Target, a YwqK family antitoxin from a toxin-antitoxin system of Candidatus Binatus sp.: MKTVNGQDVKEGPFVIYHDDGSKMLQGEYHDGKQTGEWTRWYDNGQKASVDHYKDGVQDGEHTGWYTDGKIAAIGMYRDGKRDGVWKRWDPQGFKNWEETYKDDKKIS

Starting antibody Fv: VH: QVQLVQSGAEVKKPGSSVKVSCKASGYTITKQRLHWVRQAPGQGLEWIGYIFLKADSTEYNQNFKDKATITADESTNTAYMELSSLRSEDTAFYFCARRDRRHDYWGQGTTVTVSS VL: DIQLTQSPSSLSASVGDRVTMSCKSSQSSLLSEFYQYEVAWYQQKPGKAPKLLIYWTDNLNSGVPSRFSGSGSGTDFTLTISSLQPEDIATYYCHQYDGRWTFGGGTKLEIK

Predicted structure:
């Protein structure tokens, strides 16, 4: 925490935990805003997602996984919105497909 | 083996208070959330709140913020839930509980009966 | 706050029947779009503490008979018993976790 304009804001490392004490969400704040890489885990220790933030807004690559470690989604955020080609997989890995987004709206 | 053992049944008069204990063994209660849940006669499960000393965090259901106080004593590995200003509608079965993904541990429950 | 609505509130069926009960969440969790949802199902018999059957929507807990299964996505979740047995008489609760615990109102299951 640090003080900016007389208000306490979040600064530096941040962690939230599952009921069993394992990490649930981890990342970093700067001037009260999410910055850099943020990781979320299932309570079995497997990564659930990795996201990137710039000045509190999602910007950069998103990777998502199912609870067994199989890939679920890869795509990009731009200015907080899904943008460009997103690759998706079903939970069993039998099918994959692509979705294309512009300003968080699926266009194909 | 993880075990949660609660204190015995309580019969209380309206306006009094009660403190229910939940002694843990097989793990350290400060490292995980411990939840409290109540079940009034013939009713469903109602979450009261949790304590999580690792993160210095205690949280309550809004309906219980002025009713329940959850604490823990690390030296005895015991959690407590105190109910204040008891009323007849506080008559219920009270559980402490924790859950990890593959395992689920509940205390045996404590009956609190509030009657004049 | 999340609210969970279970239906039906009570259900009566014969041994061997396929039994289905539902749970509807007032809102989807952040995880719902890309991974398994954090919804659990509990079984409770009178005078006993609840017992975890299913976690993360469709994962069968250890020691739970294979006749139990869970499914669902978004806001709609289902518990199924493929062939009802006499020992399955209980009340079943759905549960959703987002740091806080939320329980559904329960479905009471009886054998005809």
């Amino acid at each position: 925490m640090k003080t900016v304009n007389g208000q306490d804001v979040k600064e530096g490392p941040f962690v939230i935990y599952h009921d069993d004490g394992s990490k649930m969400l981890q990342g970093e704040y700067h001037d009260g805003k999410q910055t850099g890489e943020w990781t979320r885990w299932y309570d079995n220790g497997q990564k659930a997602s990795v996201d990137h933030y710039k000045d509190g807004v999602q910007d950069g690559e998103h990777t998502g996984w199912y609870t067994d470690g199989k890939i679920a989604a890869i795509g990009m955020y731009r200015d907080g919105k899904r943008d460009g080609v997103w690759k998706r997989w079903d939970p069993q890995g039998f099918k994959n497909w692509e979705e294309t987004y512009k300003d968080d709206k699926k266009i194909s | 083996q993880v075990q949660l053992v609660q204190s015995g049944a309580e019969v209380k008069k309206p306006g009094s208070s009660v403190k229910v204990s939940c002694k843990a063994s097989g793990y350290t209660i400060t490292k995980q959330r411990l939840h409290w849940v109540r079940q009034a006669p013939g009713q469903g499960l109602e979450w009261i709140g949790y304590i999580f000393l690792k993160a210095d965090s205690t949280e309550y259901n809004q309906n219980f913020k002025d009713k329940a106080t959850i604490t823990a004593d690390e030296s005895t590995n015991t959690a407590y839930m105190e109910l204040s200003s008891l009323r007849s509608e506080d008559t219920a079965f009270y559980f402490c509980a924790r859950r990890d993904r593959r395992h689920d541990y509940w205390g045996q429950g404590t009956t609190v009966t509030v009657s004049s | 706050d999340i609210q969970l609505t279970q239906s039906p509130s009570s259900l009566s069926a014969s041994v061997g029947d396929r039994v289905t009960m539902s749970c509807k969440s007032s809102q989807s969790s952040l995880l719902s779009e890309f991974y398994q949802y954090e919804v659990a199902w509990y079984q409770q018999k009178p005078g006993k503490a609840p017992k975890l059957l299913i976690y993360w929507t469709d994962n069968l807990n250890s020691g739970v008979p294979s006749r139990f299964s869970g499914s669902g996505s978004g806001t709609d979740f289902t518990l199924t018993i493929s062939s009802l047995q006499p020992e399955d008489i209980a009340t079943y609760y759905c549960h959703q976790y987002d740091g806080r615990w939320t329980f559904g109102g329960g479905t009471k299951l009886e054998i005809k």

The site on the target combined strand residues, including Tyr17, Met24, Arg40, His62, Trp86 and Arg88, with loop residues, including His18 to Gly21, Tyr42 to Asn44, Tyr66, Thr67 and Arg82. Binder residues are labeled VH or VL, and residues without a chain label belong to the target. Numbering is sequential along each chain and follows no antibody scheme. All structures and binding effects here were computed, so they are plausible guesses and not measurements.

The first design, VL p.Asp98Leu in CDR-L3, was predicted to gain affinity over the starting Fv. The start could not be placed reliably on the target, so there were no old contacts to compare. The new leucine only grazed Met24, and removing a charge near that nonpolar side chain may have mattered more than the contact itself. This became the working design.

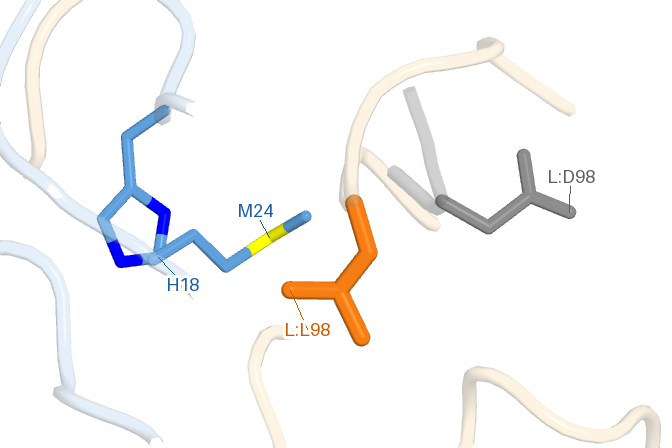
VL p.Asp98Leu with the old side chain in gray, the new one in orange, and target His18 and Met24 in blue. Only one of the repeated predictions is pictured each time, with dashes for its possible hydrogen bonds; some don't hold up in repeat predictions, and the text doesn't count them.

With VL p.Glu38Tyr in CDR-L1, the binder was expected to bind about as well as the working design. The glutamate had sat near the like charge of Asp43, whereas tyrosine packed against both His18 and Asp43. Nearby, VL Tyr37 picked up Tyr42 and Thr67, but VL Tyr35 lost its hydrogen bond to His62 and its packing with His62 and Gly64. The gains and losses may have canceled, and the mutation was not kept.

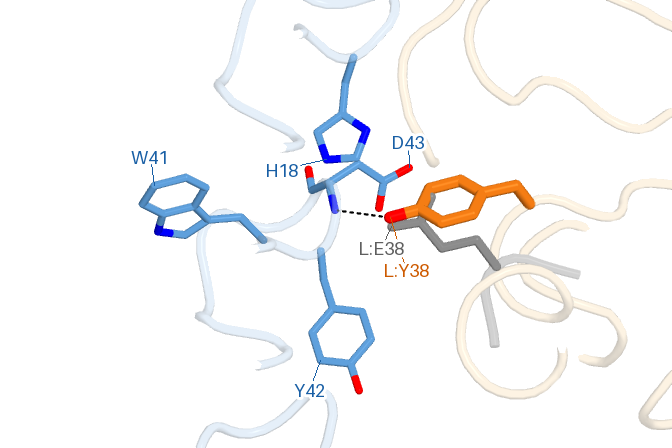
VL p.Glu38Tyr with target His18, Trp41, Tyr42 and Asp43.

In the presence of VL p.Gly99Ser in CDR-L3, predicted binding appeared diminished. Glycine and serine each made only marginal contact with Asp19, so local contacts did not explain the drop. In CDR-L1, however, VL Tyr35 came away from His62, Tyr66 and Ala73, suggesting an indirect effect. Glycine was retained.

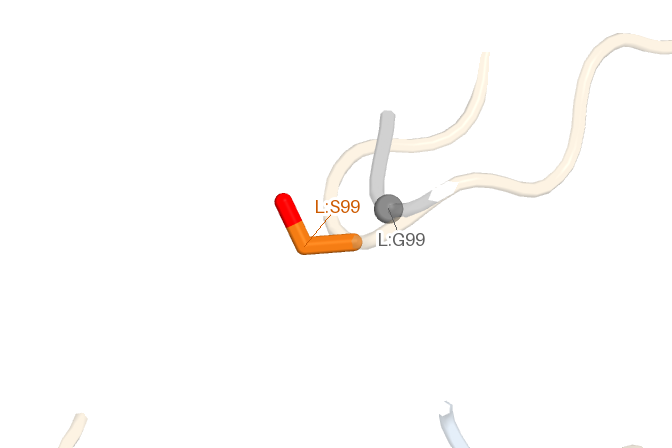
VL p.Gly99Ser, with no target residue near enough to be drawn.

The modeled complex suggested that VH p.Arg33Lys in CDR-H1 tightened binding. Arginine had packed against Asp19 and formed a salt bridge with it. Lysine gave up that bridge but lay along Tyr17, His18 and Asp19, preserving both the hydrogen bond to the Tyr17 backbone and the backbone-to-backbone bond with Asp19. Elsewhere, VL Gln36 gained packing with Tyr42 and VH Lys54 lost it with Tyr17. The slimmer cation may have fitted this stretch well enough to outweigh the lost ion pair, and it was carried forward.

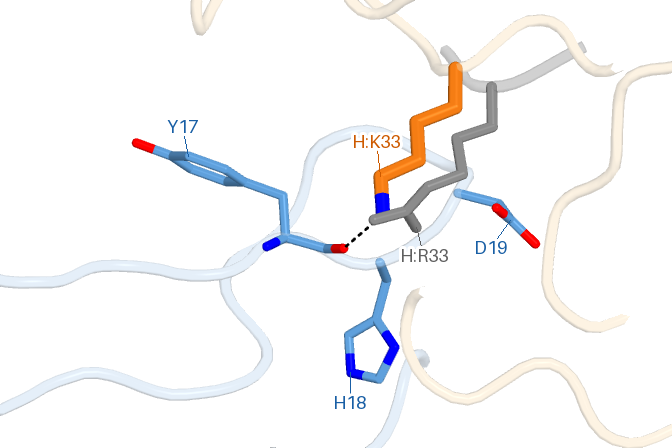
VH p.Arg33Lys with target Tyr17, His18 and Asp19.

The VL p.Trp56Ser variant, in CDR-L2, was predicted to lose affinity. Tryptophan had hydrogen-bonded to Asp43 and covered Asp43, Asn44 and Thr67, while serine made no lasting contact. The binder shifted, gaining a salt bridge from VH Arg101 to Asp43 but separating VL Phe34 from Arg40 and VL Tyr35 from His62. A small hydroxyl apparently could not replace the reach and broad face of the indole, so tryptophan stayed.

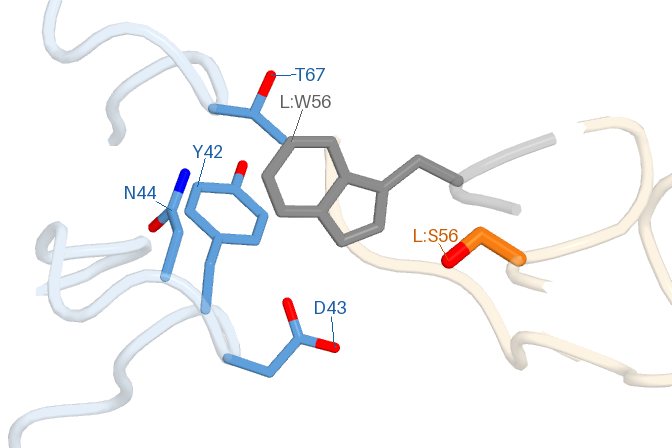
VL p.Trp56Ser with target Tyr42, Asp43, Asn44 and Thr67.

When VL p.Leu98Val was made, the binder was computed to bind about equally well. Both residues rested against Met24, which suggested that either branched aliphatic side chain could serve in this pose. The working design kept leucine.

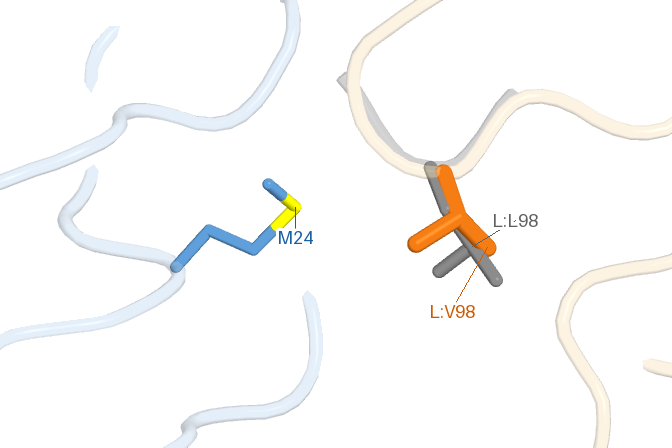
VL p.Leu98Val with target Met24.

With VH p.Gln32Tyr present in CDR-H1, modeled binding appeared enhanced. The residue packed against Asp20 before and after, so no new partner explained the gain. A rigid ring may have offered that loop a better surface than a flexible amide did. The mutation joined the working design.

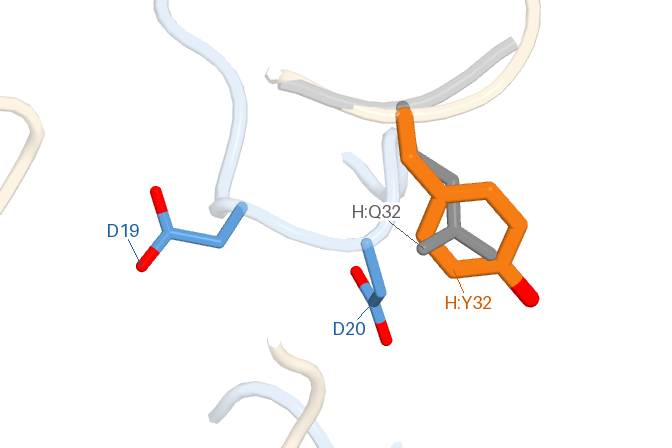
VH p.Gln32Tyr with target Asp19 and Asp20.

The modeled complex indicated that VL p.Phe34Tyr in CDR-L1 loosened binding. Phenylalanine had leaned on Arg40. In a shifted pose, tyrosine instead hydrogen-bonded to His62 and packed with His62, Gly64, Tyr66, Ala72, Ala73 and Arg88, while VL Tyr35 lost its hold on His62 and Gly64. The new tyrosine seemed to compete for a patch that its neighbor had already occupied, and it was not adopted.

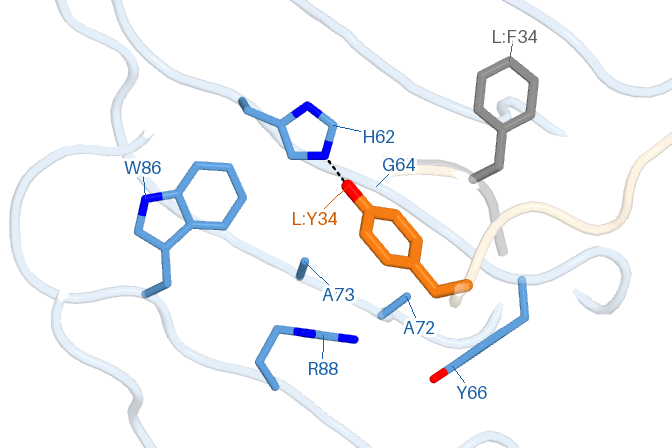
VL p.Phe34Tyr, with the old binder overlaid on the new pose, among target His62, Gly64, Tyr66, Ala72, Ala73, Trp86 and Arg88.

The VL p.Glu33Trp variant, also in CDR-L1, was expected to lose affinity. Glutamate had formed salt bridges with Arg82 and Arg88 and packed against Trp86, whereas tryptophan only lay against Arg40. Added bulk was probably a poor exchange for charge pairing on this arginine-rich surface. Glutamate remained.

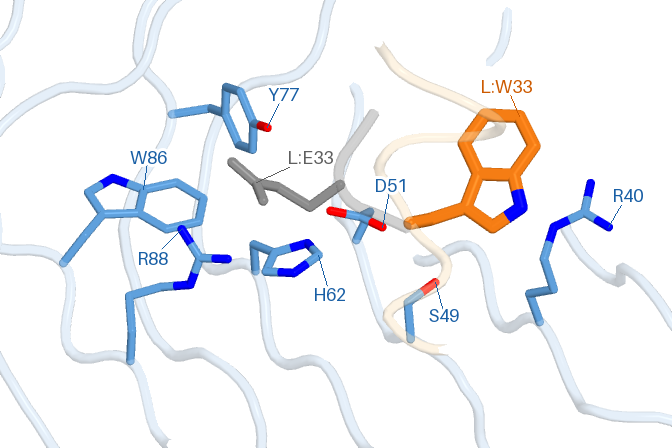
VL p.Glu33Trp with target residues including Arg40, His62, Trp86 and Arg88.

Once VL p.Leu31Asp was made in CDR-L1, the binder was predicted to bind better. Neither residue touched the target consistently, but the pose changed. VL Glu33 gained packing and a salt bridge with Arg40, and VL Phe34 reached Met24. In exchange, VH Lys33 lost its backbone bond with Asp19, and VH Phe52 and VH Lys54 lost contacts with Gly21. The benefit looked indirect, perhaps through loop shape or a longer-range attraction to the target's arginines. This became the working design.

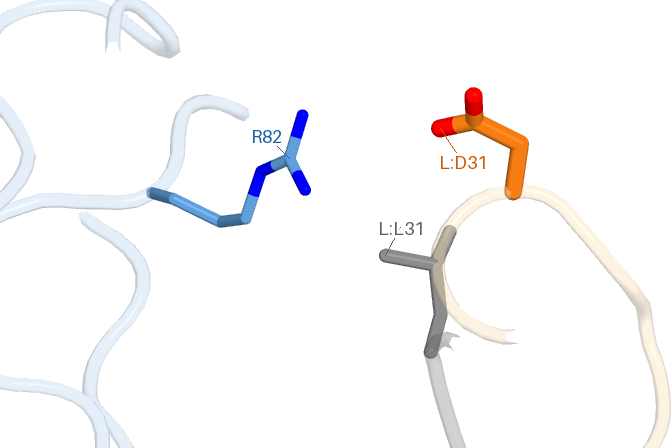
VL p.Leu31Asp with target Arg82, the old binder overlaid on the new pose.

In the presence of VL p.Leu98Phe, computed binding appeared greatly diminished. In the working design's new pose, leucine had packed against Asp43. Phenylalanine met Met24 instead, and VH Lys33 regained its backbone bond with Asp19. Since valine had been tolerated earlier, the ring was plausibly too large for this position. Leucine was kept.

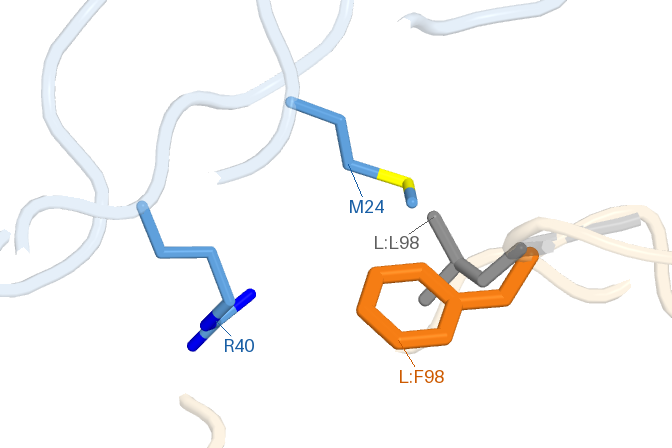
VL p.Leu98Phe with target Met24 and Arg40, the old binder overlaid on the new pose.

The modeled complex suggested that VH p.Arg99Lys in CDR-H3 loosened binding sharply. Arginine had packed against Asp19, but lysine only brushed Asp19 and Asp20. VL Leu98 also left Asp43, and the return of the VH Lys33 backbone bond and the VH Phe52 contact with Gly21 did not compensate. The flat guanidinium group may have supplied packing that charge alone could not, so arginine stayed. The same exchange had helped at VH position 33, showing how much a conservative mutation depended on its surroundings.

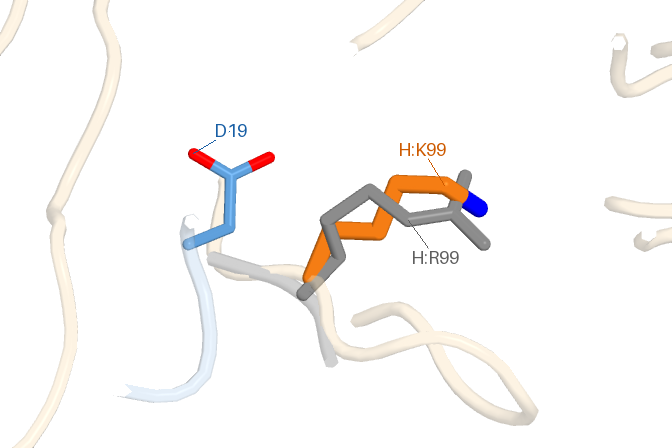
VH p.Arg99Lys with target Asp19.

The VL p.Asp31Tyr variant was predicted to lose a great deal of affinity. Tyrosine, like aspartate, had no stable target contact, but the binder moved again. VL Glu33 lost Arg40, VL Phe34 traded Met24 for Arg88, and VH contacts with Asp19 and Gly21 returned. This undid much of the rearrangement seen with aspartate, suggesting that a small acidic residue supported the pose better than either leucine or tyrosine. Aspartate was retained.

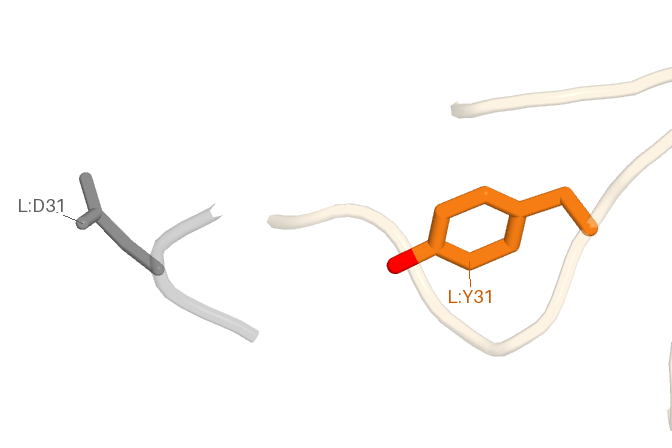
VL p.Asp31Tyr, with the old binder overlaid on the new pose and no target residue near enough to be drawn.

With VL p.Gln36His in CDR-L1, the binder was expected to bind far worse. Glutamine had nestled against Tyr42, Tyr66 and Thr67, hydrogen-bonding to both the side chain and backbone of Thr67 and, through its own backbone, to Tyr42. Histidine kept only the packing with Thr67. VL Glu33 also lost Arg40, VL Phe34 lost Met24, and VL Glu38 came near the like charge of Asp43. The ring probably could not reproduce the amide's bonding geometry, and the mutation was dropped.

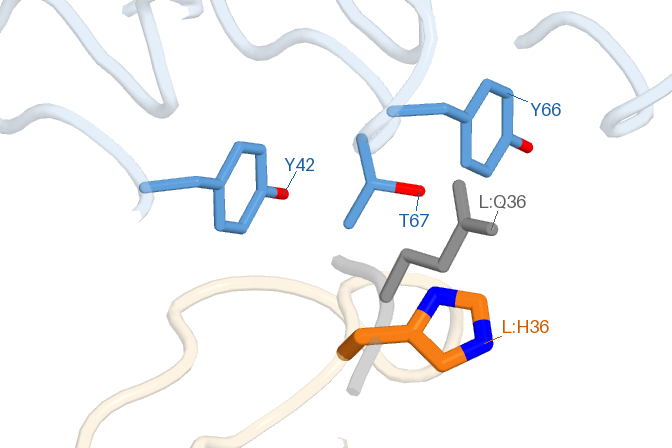
VL p.Gln36His with target Tyr42, Tyr66 and Thr67.

In the presence of VL p.Gly99Leu, predicted binding appeared much diminished. Leucine packed against Met24, which glycine had only skimmed, and VH contacts with Asp19 and Gly21 returned. However, VL Phe34 lost Met24 and VL Leu98 lost Asp43. As serine had also been unfavorable, this position may have needed glycine's backbone freedom or its lack of a side chain. Glycine stayed.

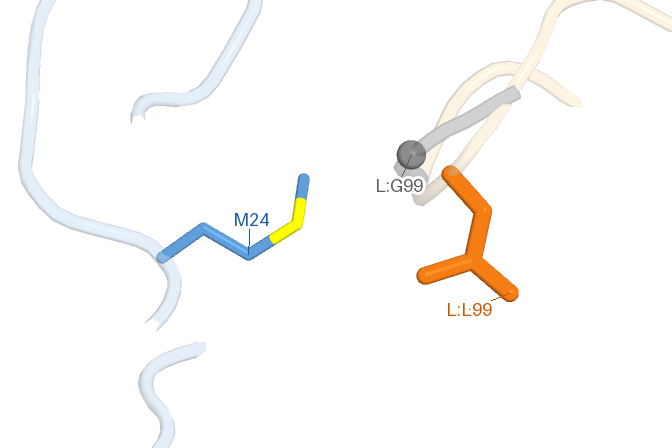
VL p.Gly99Leu with target Met24.

The best design overall combined VH p.Gln32Tyr/p.Arg33Lys with VL p.Leu31Asp/p.Asp98Leu. It was predicted to bind far better than the start, and its interface was modeled with confidence.

Final sequence: VH: QVQLVQSGAEVKKPGSSVKVSCKASGYTITKYKLHWVRQAPGQGLEWIGYIFLKADSTEYNQNFKDKATITADESTNTAYMELSSLRSEDTAFYFCARRDRRHDYWGQGTTVTVSS VL: DIQLTQSPSSLSASVGDRVTMSCKSSQSSLDSEFYQYEVAWYQQKPGKAPKLLIYWTDNLNSGVPSRFSGSGSGTDFTLTISSLQPEDIATYYCHQYLGRWTFGGGTKLEIK

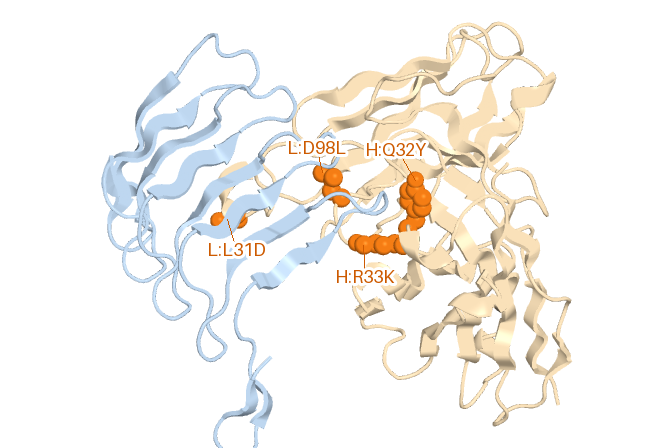
The whole final complex, with the target in pale blue, the binder in pale orange and the side chains that differ from the start as orange spheres.

Taken together, the predictions favored a binder that held two areas of this target. Around the Asp19 loop, VH His35 and VL Trp101 hydrogen-bonded to Asp19, while VH Phe52 and VH Ala55 covered Tyr17, although none of these was varied. The preferred residues among those tested there were tyrosine at VH 32, lysine at VH 33 and arginine at VH 99.

Across the neighboring strands and loops, the predictions favored an acid at VL 33 for the arginines, phenylalanine at VL 34 against Met24, Arg40, Tyr42 and Ala48, and a glutamine amide at VL 36 for Thr67, with VL Tyr35 left in place on His62. They also favored tryptophan at VL 56 beside Asn44, a modest aliphatic side chain at VL 98, and two residues with little or no direct contact, VL Asp31 and VL Gly99. They argued against an acid or aromatic ring at VL 98, bulk at VL 31 or VL 33, and mutations that won contacts by taking them from a well-placed neighbor.